# Side-chain choices in a nanobody against a bacterial nucleotidyltransferase

The target was a nucleotidyltransferase from Campylobacterota, possibly a single domain of that protein.

Target sequence: MINSNEIILKLKELRPIYEKEGMKLIGIFGSFAKNSATENSDIDILYELDTKKFYERNEGFKSFLRIKEIKEELKNIFKRDIDLCAKSGLSNTGEKYILGNTIYV

Starting nanobody: DVQLVESGGGLVQAGGSLRLSCAASGFTISDYPMYWGRQAPGKGREWVSGIESRTDKTYYADSVKGRFTISRDNAKNTLYLQMNNLKPEDTALYYCARVVDLYNVREYWGQGTQVTVSS

The two are predicted to dock like this:
């Protein structure tokens, strides 16, 4: 089973690719970050968008479609379901909890 | 509770037309981006057509451009997909979806309605 170290190394490799289009990979959280993942666990990835780079004035549905595509690309790379979580979408309480339990890329 | 109920599917000859309906309850459809997706037997889900929440800007997959039209009737809280010049490759289970969160890729979707296009 893939471990958190292997996931982070791969995400570091992918980071400049996605960052060019405006998606900053921040890290992993959830079961892999807590060392409690099983064979059926999703990889929970925290990310942030540079909206200037990503989708300047065509946010909304176009952004949703591209982020879905990236999720599928990562699923194919890791051979496992992916949950993408945007840092900007977190509540103040959720942000503190997630960031405190994130293994950073 | 959020509920999406698709209808209007059926068997149709190639070149024919169908209009799909998606009756929504538990939310106001104009407040969320919505889309139609489809899944052919043994294949993954693919998006077909989408509509923005406020601008009514529409989007189409290349495979359906010029043949399909998405629209909504806010008074009936219903999303539509007009499908013209249907082809056998359009055969699929069609479902409507509500985007909950663009950036976390969260959505609700219905059970779907079957469209079968015979040659």
């Amino acid at each position: 089973m893939i471990n958190s170290n292997e996931i982070i190394l791969k995400l570091k490799e992918l980071r400049p690719i996605y960052e060019k289009e405006g998606m900053k990979l921040i890290g992993i959280f959830g079961s892999f970050a807590k060392n409690s993942a099983t064979e059926n666990s999703d990889i929970d990835i925290l990310y942030e968008l540079d909206t200037k780079k990503f989708y300047e004035r065509n946010e909304g549905f176009k952004s949703f479609l591209r982020i879905k595509e990236i999720k599928e690309e990562l699923k194919n790379i890791f051979k496992r379901d992916i949950d993408l979580c945007a840092k900007s979408g977190l509540s103040n309480t959720g942000e503190k909890y997630i960031l405190g339990n994130t293994i950073y890329v | 509770d959020v509920q999406l109920v698709e209808s209007g599917g059926g068997l149709v000859q190639a070149g024919g037309s169908l209009r799909l309906s998606c009756a929504a309850s538990g939310f106001t459809i104009s407040d969320y981006p919505m889309y139609w997706g489809r899944q052919a037997p043994g294949k993954g889900r693919e998006w077909v057509s989408g509509i923005e929440s406020r601008t009514d800007k529409t989007y189409y997959a290349d495979s359906v451009k010029g043949r399909f039209t998405i629209s909504r009737d806010n008074a009936k809280n219903t999303l539509y997909l007009q499908m013209n010049n249907l082809k056998p490759e359009d055969t699929a289970l069609y479902y409507c979806a509500r985007v909950v969160d663009l950036y976390n890729v969260r959505e609700y979707w219905g059970q779907g309605t079957q469209v079968t296009v015979s040659s």

The site on the target was mostly helical, including F61, F64, I67 and K68, with nearby strands contributing Y47, L49 and A86 and a loop contributing E59 and G60. Numbering is sequential along each chain rather than by antibody convention. All structures and binding effects described here were computed, and none was measured.

Each step made substitutions in the nanobody and was compared with the best design so far, initially the starting sequence.

## Step 1: Y35->H/L102->K

Y35 in CDR1 lay against target F61 and F64, and L102 in CDR3 also touched that F64. The variant ranked lower and was set aside. It could not be placed reliably on the target, perhaps because more polar side chains suited these phenylalanines poorly.

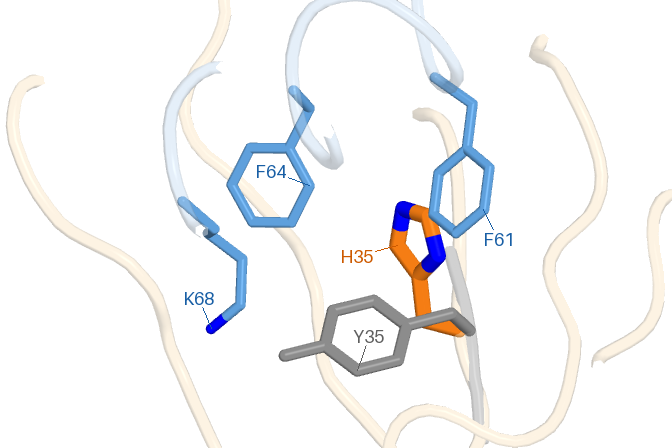
Y35->H laid onto the earlier pose, with the old side chain gray, the new one orange, and target F61, F64 and K68 blue. In every panel, a dashed line is a polar contact in that particular model; the text follows the consensus of the predictions, so the two can differ.

## Step 2: V105->Y/E107->Y

In CDR3, V105 contacted target F64, I67 and K68, while E107 rested on target F64 and formed a salt bridge with target K68. The calculation disfavored the two tyrosines. No dependable pose emerged; added bulk and the loss of a negative charge were both possible causes.

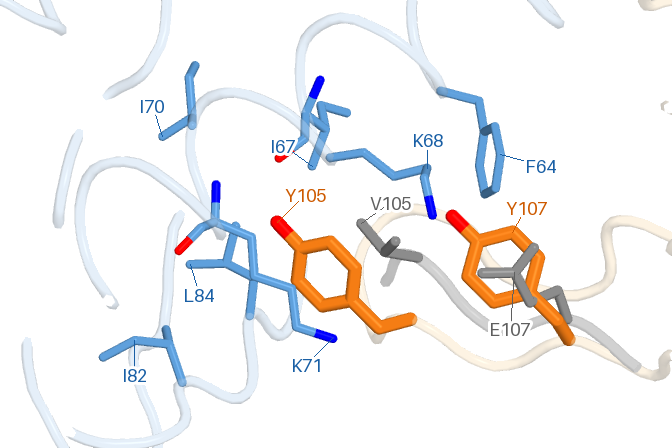
V105->Y/E107->Y laid onto the earlier pose near target F64, I67, K68 and K71.

## Step 3: Y59->D/E107->R

Y59 in CDR2 touched target F61 and K62, and E107 paired with target K68. This variant ranked far lower, and its binding geometry was uncertain. Aspartate offered little nonpolar surface and arginine would have faced another positive charge, so either could have been costly.

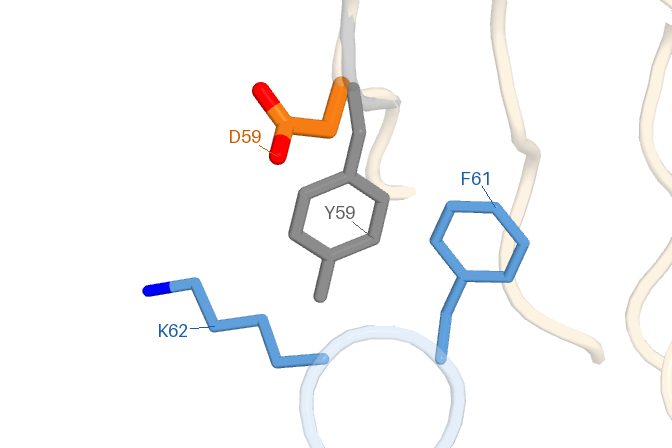
Y59->D laid onto the earlier pose beside target F61 and K62.

## Step 4: L102->I/V105->L

L102 contacted target F64, while V105 met target F64, I67 and K68. The pair was predicted to stabilize the complex greatly and was carried forward.

I102 reached target G60 and S63 as well as F64, and L105 added target K71 to the valine's contacts. Between them, nanobody Y103 gained contact with target Y55. The reshaped hydrophobic side chains probably fitted the helix more closely, although their individual contributions were not separated.

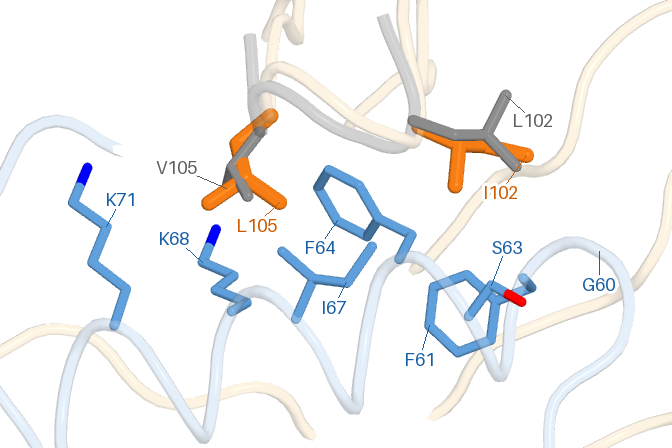
L102->I/V105->L with target G60, S63, F64, I67, K68 and K71.

## Step 5: E52->H/E107->Y

E52 in CDR2 lay against target G60 and F61, hydrogen-bonding to the latter's backbone, and E107 held the salt bridge to target K68. Replacing both glutamates was strongly disfavored. The variant had no reliable pose, possibly because it disturbed two polar anchors at once.

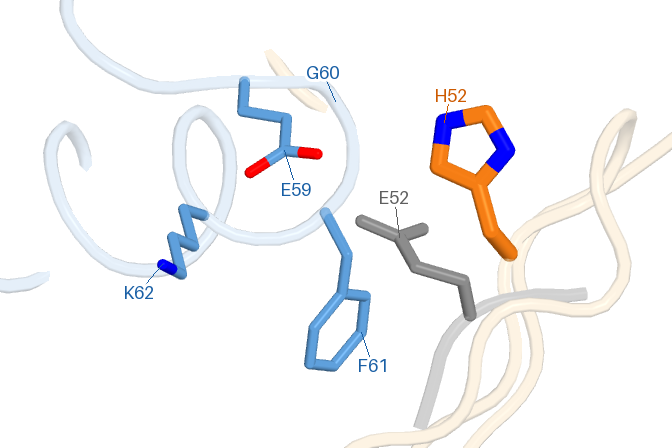
E52->H near target E59, G60, F61 and K62.

## Step 6: G50->S/E107->D

G50 in CDR2 only grazed target F61, whereas E107 engaged target F64 and K68. The result ranked far lower, with no trustworthy placement. Aspartate kept the charge but, being one carbon shorter, may have reached the lysine poorly. Alternatively, serine may have crowded the space left by glycine.

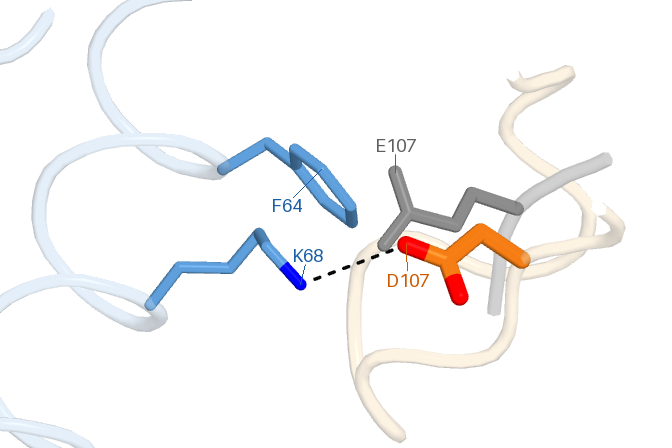
E107->D beside target F64 and K68.

## Step 7: P33->G/Y35->F

P33 in CDR1 made marginal contact with target F61. In the best design so far, Y35 touched target F61 and F64 and also hydrogen-bonded to target K68. The substitutions were predicted to destabilize the complex substantially.

F35 kept the aromatic contacts but lacked the hydroxyl for the hydrogen bond, and G33 made no consistent contact. Nanobody E52 lost its backbone bond, while I102 and Y103 lost contact with target S63 and I67, respectively. Glycine's flexibility, the missing hydroxyl or both may have loosened the interface.

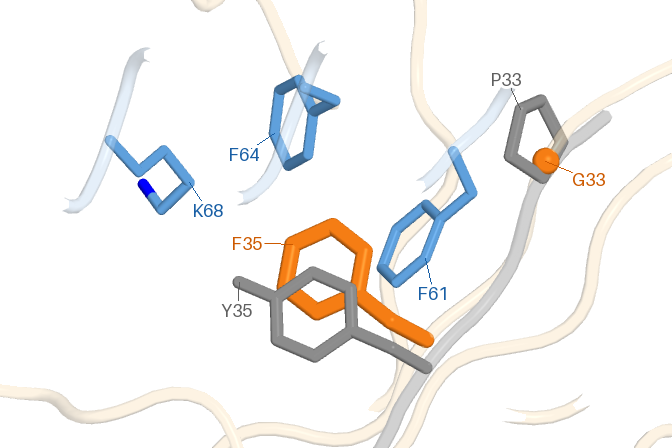
P33->G/Y35->F with target F61, F64 and K68.

## Step 8: Y59->W/L105->N

Y59 sat against target F61 and K62, and L105 spanned target F64, I67, K68 and K71. The calculation strongly disfavored this pair and gave no convincing pose. The larger ring might have fitted badly, or the polar amide might have been a poor replacement for leucine.

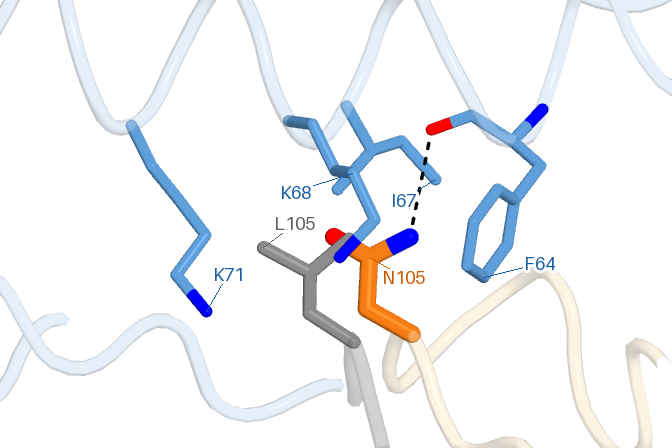
L105->N with target F64, I67, K68 and K71.

## Step 9: Y103->I/E107->Q

Y103 hydrogen-bonded through its backbone to target Y47, contacted target L49, Y55 and I67, and formed another hydrogen bond with that Y55. E107 paired with target K68. The variant ranked far lower, and its contacts could not be assigned. Neutral glutamine could not form a salt bridge, and isoleucine's branch near the backbone may also have strained the loop.

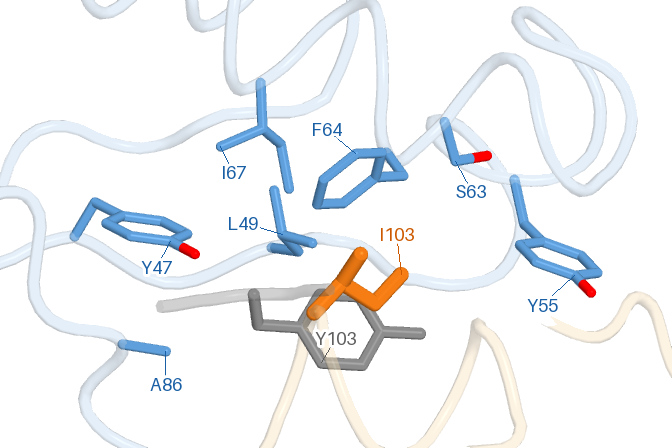
Y103->I near target Y47, L49, Y55 and I67.

## Step 10: L105->N

Here L105, which lay along target F64, I67, K68 and K71, was replaced alone. A large destabilization of the complex was predicted.

N105 lost target K71 but hydrogen-bonded to the backbone of target F64, and nanobody K57 gained a salt bridge with target E59. These polar gains apparently did not repay the loss of hydrophobic packing and the cost of stripping water from an amide. This substitution could have sufficed to explain step 8.

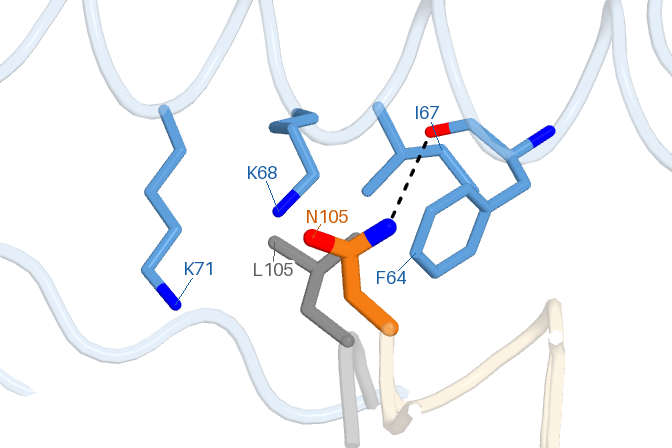
L105->N beside target F64, I67, K68 and K71.

## Step 11: E107->R

This substitution reversed the charge of the residue that rested on target F64 and paired with target K68. It was strongly disfavored, leaving no dependable pose. Attraction to the lysine had probably become repulsion. The isolated change supported a role for E107, although it did not separate charge from size.

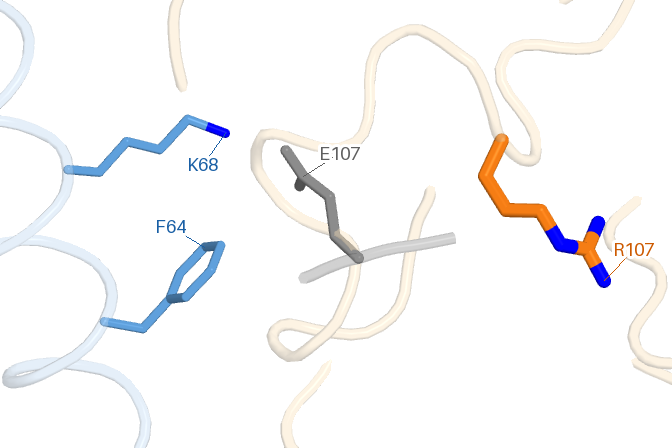
E107->R laid onto the earlier pose beside target F64 and K68.

## Step 12: Y103->M/N104->V

Y103 engaged target Y47, L49, Y55 and I67, while N104 hydrogen-bonded to the backbone of target A86. Together the substitutions ranked far lower.

M103 kept target Y47 and L49 but exchanged the other contacts for target T51. V104 touched target A86 and G89 without the hydrogen bond, and nanobody L105 lost target K68 and K71. These changes suggested that CDR3 had shifted away from the helix.

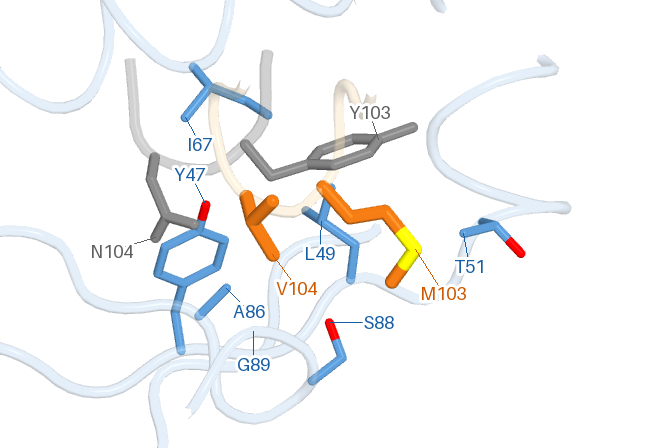
Y103->M/N104->V with target Y47, L49, T51, A86 and G89.

## Step 13: Y103->L

Y103 was changed alone, removing the aromatic side chain that met target L49, Y55 and I67. The calculation favored leucine, and this variant became the best design so far.

L103 retained the backbone bond to target Y47 and lay against target L49 and A86, giving up the hydrogen bond to target Y55. A compact hydrophobic side chain may have suited the strand surface better than the longer ring.

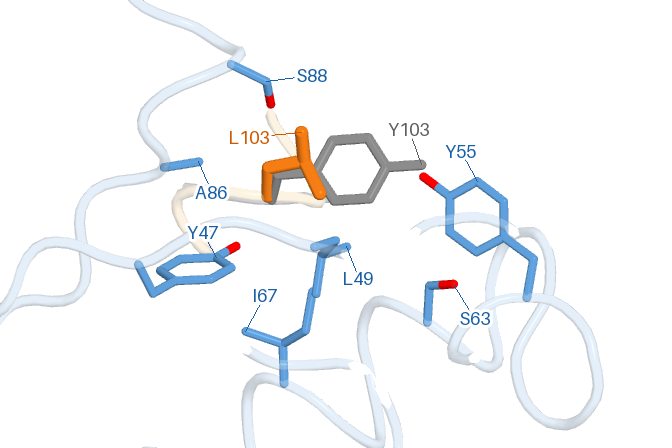
Y103->L near target Y47, L49, Y55 and A86.

## Step 14: P33->I/R54->K

P33 now rested on target F61, while R54 in CDR2 had no persistent target contact. The variant ranked higher, and both substitutions were kept.

I33 covered target G60 and F61, and K54 remained unengaged. Nanobody E52 stopped packing against those two target residues, and V99 lost contact with target F61. Better nonpolar coverage by isoleucine was a plausible explanation, but neither substitution was tested alone.

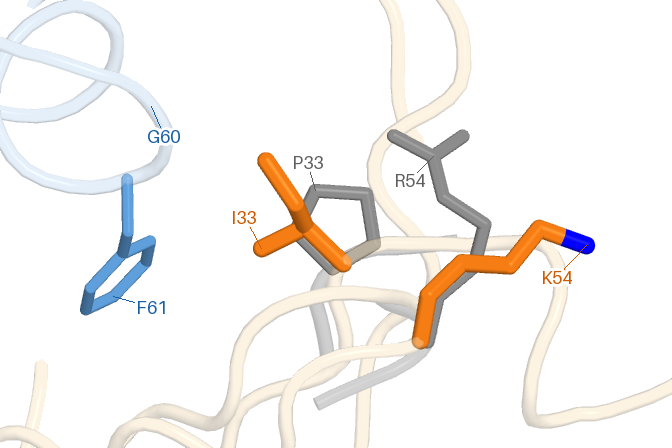
P33->I/R54->K with target G60 and F61.

## Step 15: G50->M/L103->Y

G50 lightly brushed target F61, and the L103 side chain contacted target L49 and A86. This pair was predicted to destabilize the complex greatly.

Y103 recovered its earlier contacts and M50 pressed against target F61. However, nanobody I33 lost target G60, while E52 lost its hydrogen bond and Y59 its packing with target F61. Methionine may have displaced its neighbors, adding to the likely cost of reversing step 13.

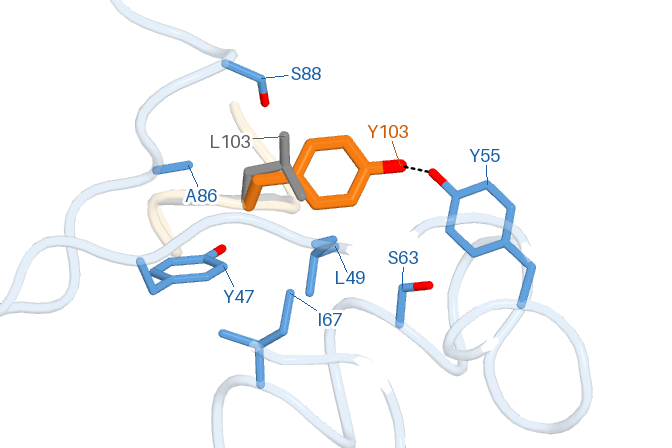
L103->Y near target Y47, L49, Y55 and I67.

## Step 16: D101->L

D101 in CDR3 had only glancing contact with target F64. Leucine ranked lower and made no lasting contact with the target. The interface contacts did not explain the difference.

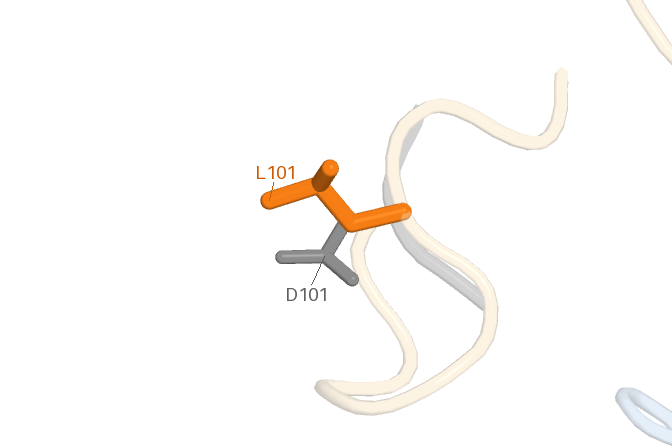
D101->L, with no target residue close enough to be drawn.

## Step 17: Y35->L/L103->N

Y35 touched target F61 and F64 and hydrogen-bonded to target K68, while L103 lay on target L49 and A86. The calculation strongly disfavored the combination.

L35 still met both phenylalanines but lost the hydrogen bond, and N103 kept only its backbone bond to target Y47. Target G60 gained contact with nanobody E52 and lost it with I102. The missing tyrosine hydroxyl and the lost strand packing could each have contributed.

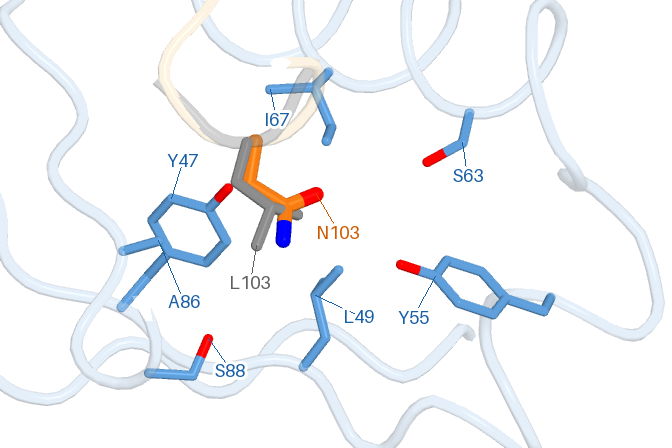
L103->N near target Y47, L49 and A86.

## Step 18: Y59->L

Y59 presented its ring to target F61 and K62. With leucine the design ranked about the same, so tyrosine stayed. L59 touched the same residues, suggesting that aromaticity was unnecessary here.

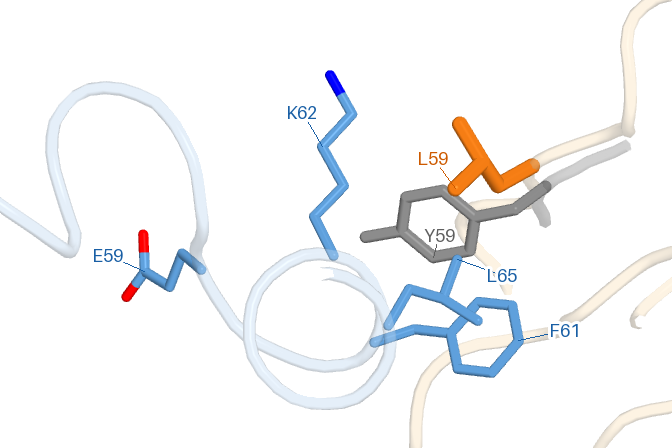
Y59->L with target E59, F61, K62 and L65.

## Step 19: Y59->F

This substitution removed only the hydroxyl from the ring beside target F61 and K62. Predicted stability was essentially unchanged, and tyrosine was again retained. F59 preserved both contacts, so the hydroxyl probably contributed little.

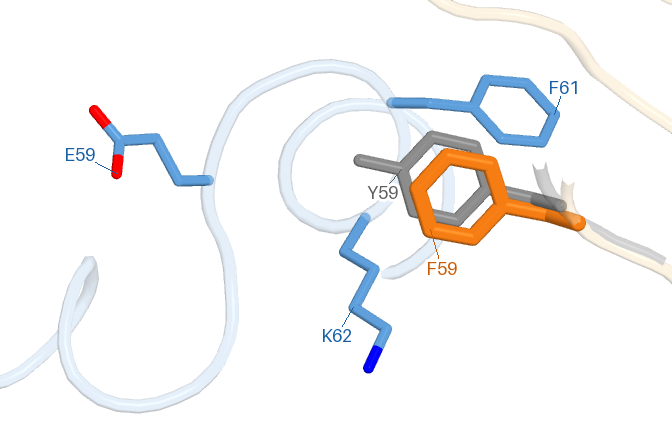
Y59->F with target E59, F61 and K62.

## What the predictions favored

The best design overall came from step 14 and carried P33->I/R54->K/L102->I/Y103->L/V105->L. It ranked far higher than the start, and its interface was predicted with confidence.

Final nanobody: DVQLVESGGGLVQAGGSLRLSCAASGFTISDYIMYWGRQAPGKGREWVSGIESKTDKTYYADSVKGRFTISRDNAKNTLYLQMNNLKPEDTALYYCARVVDILNLREYWGQGTQVTVSS

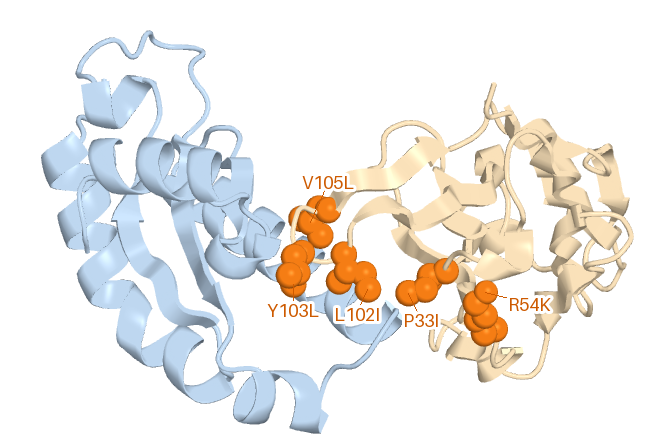
The whole final complex, with the target pale blue, the nanobody pale orange and the side chains that differ from the start as orange spheres.

The predictions favored hydrophobic coverage of target F61 and F64. Nanobody I33, Y35, Y59 and framework W47 surrounded the first ring, while Y35, V99, I102 and L105 covered the second. In single substitutions, leucine was preferred to asparagine at nanobody position 105, along the target helix, and to tyrosine at 103, against the strands. Position 59 accepted tyrosine, phenylalanine or leucine about equally.

The favored design also kept specific polar anchors. Nanobody E107 and the Y35 hydroxyl engaged target K68, E52 and N104 bonded to the target backbone at F61 and A86, and the L103 backbone bonded to target Y47.

The clearest choices to avoid were asparagine at nanobody position 105, arginine at 107 and, less severely, leucine at 101. Paired substitutions gave less direct evidence against other replacements of E107, enlarging G50, or giving up Y35, E52 or N104. Overall, the predictions favored well-fitted nonpolar side chains over the target's hydrophobic surface, with the surrounding salt bridge and backbone hydrogen bonds left intact.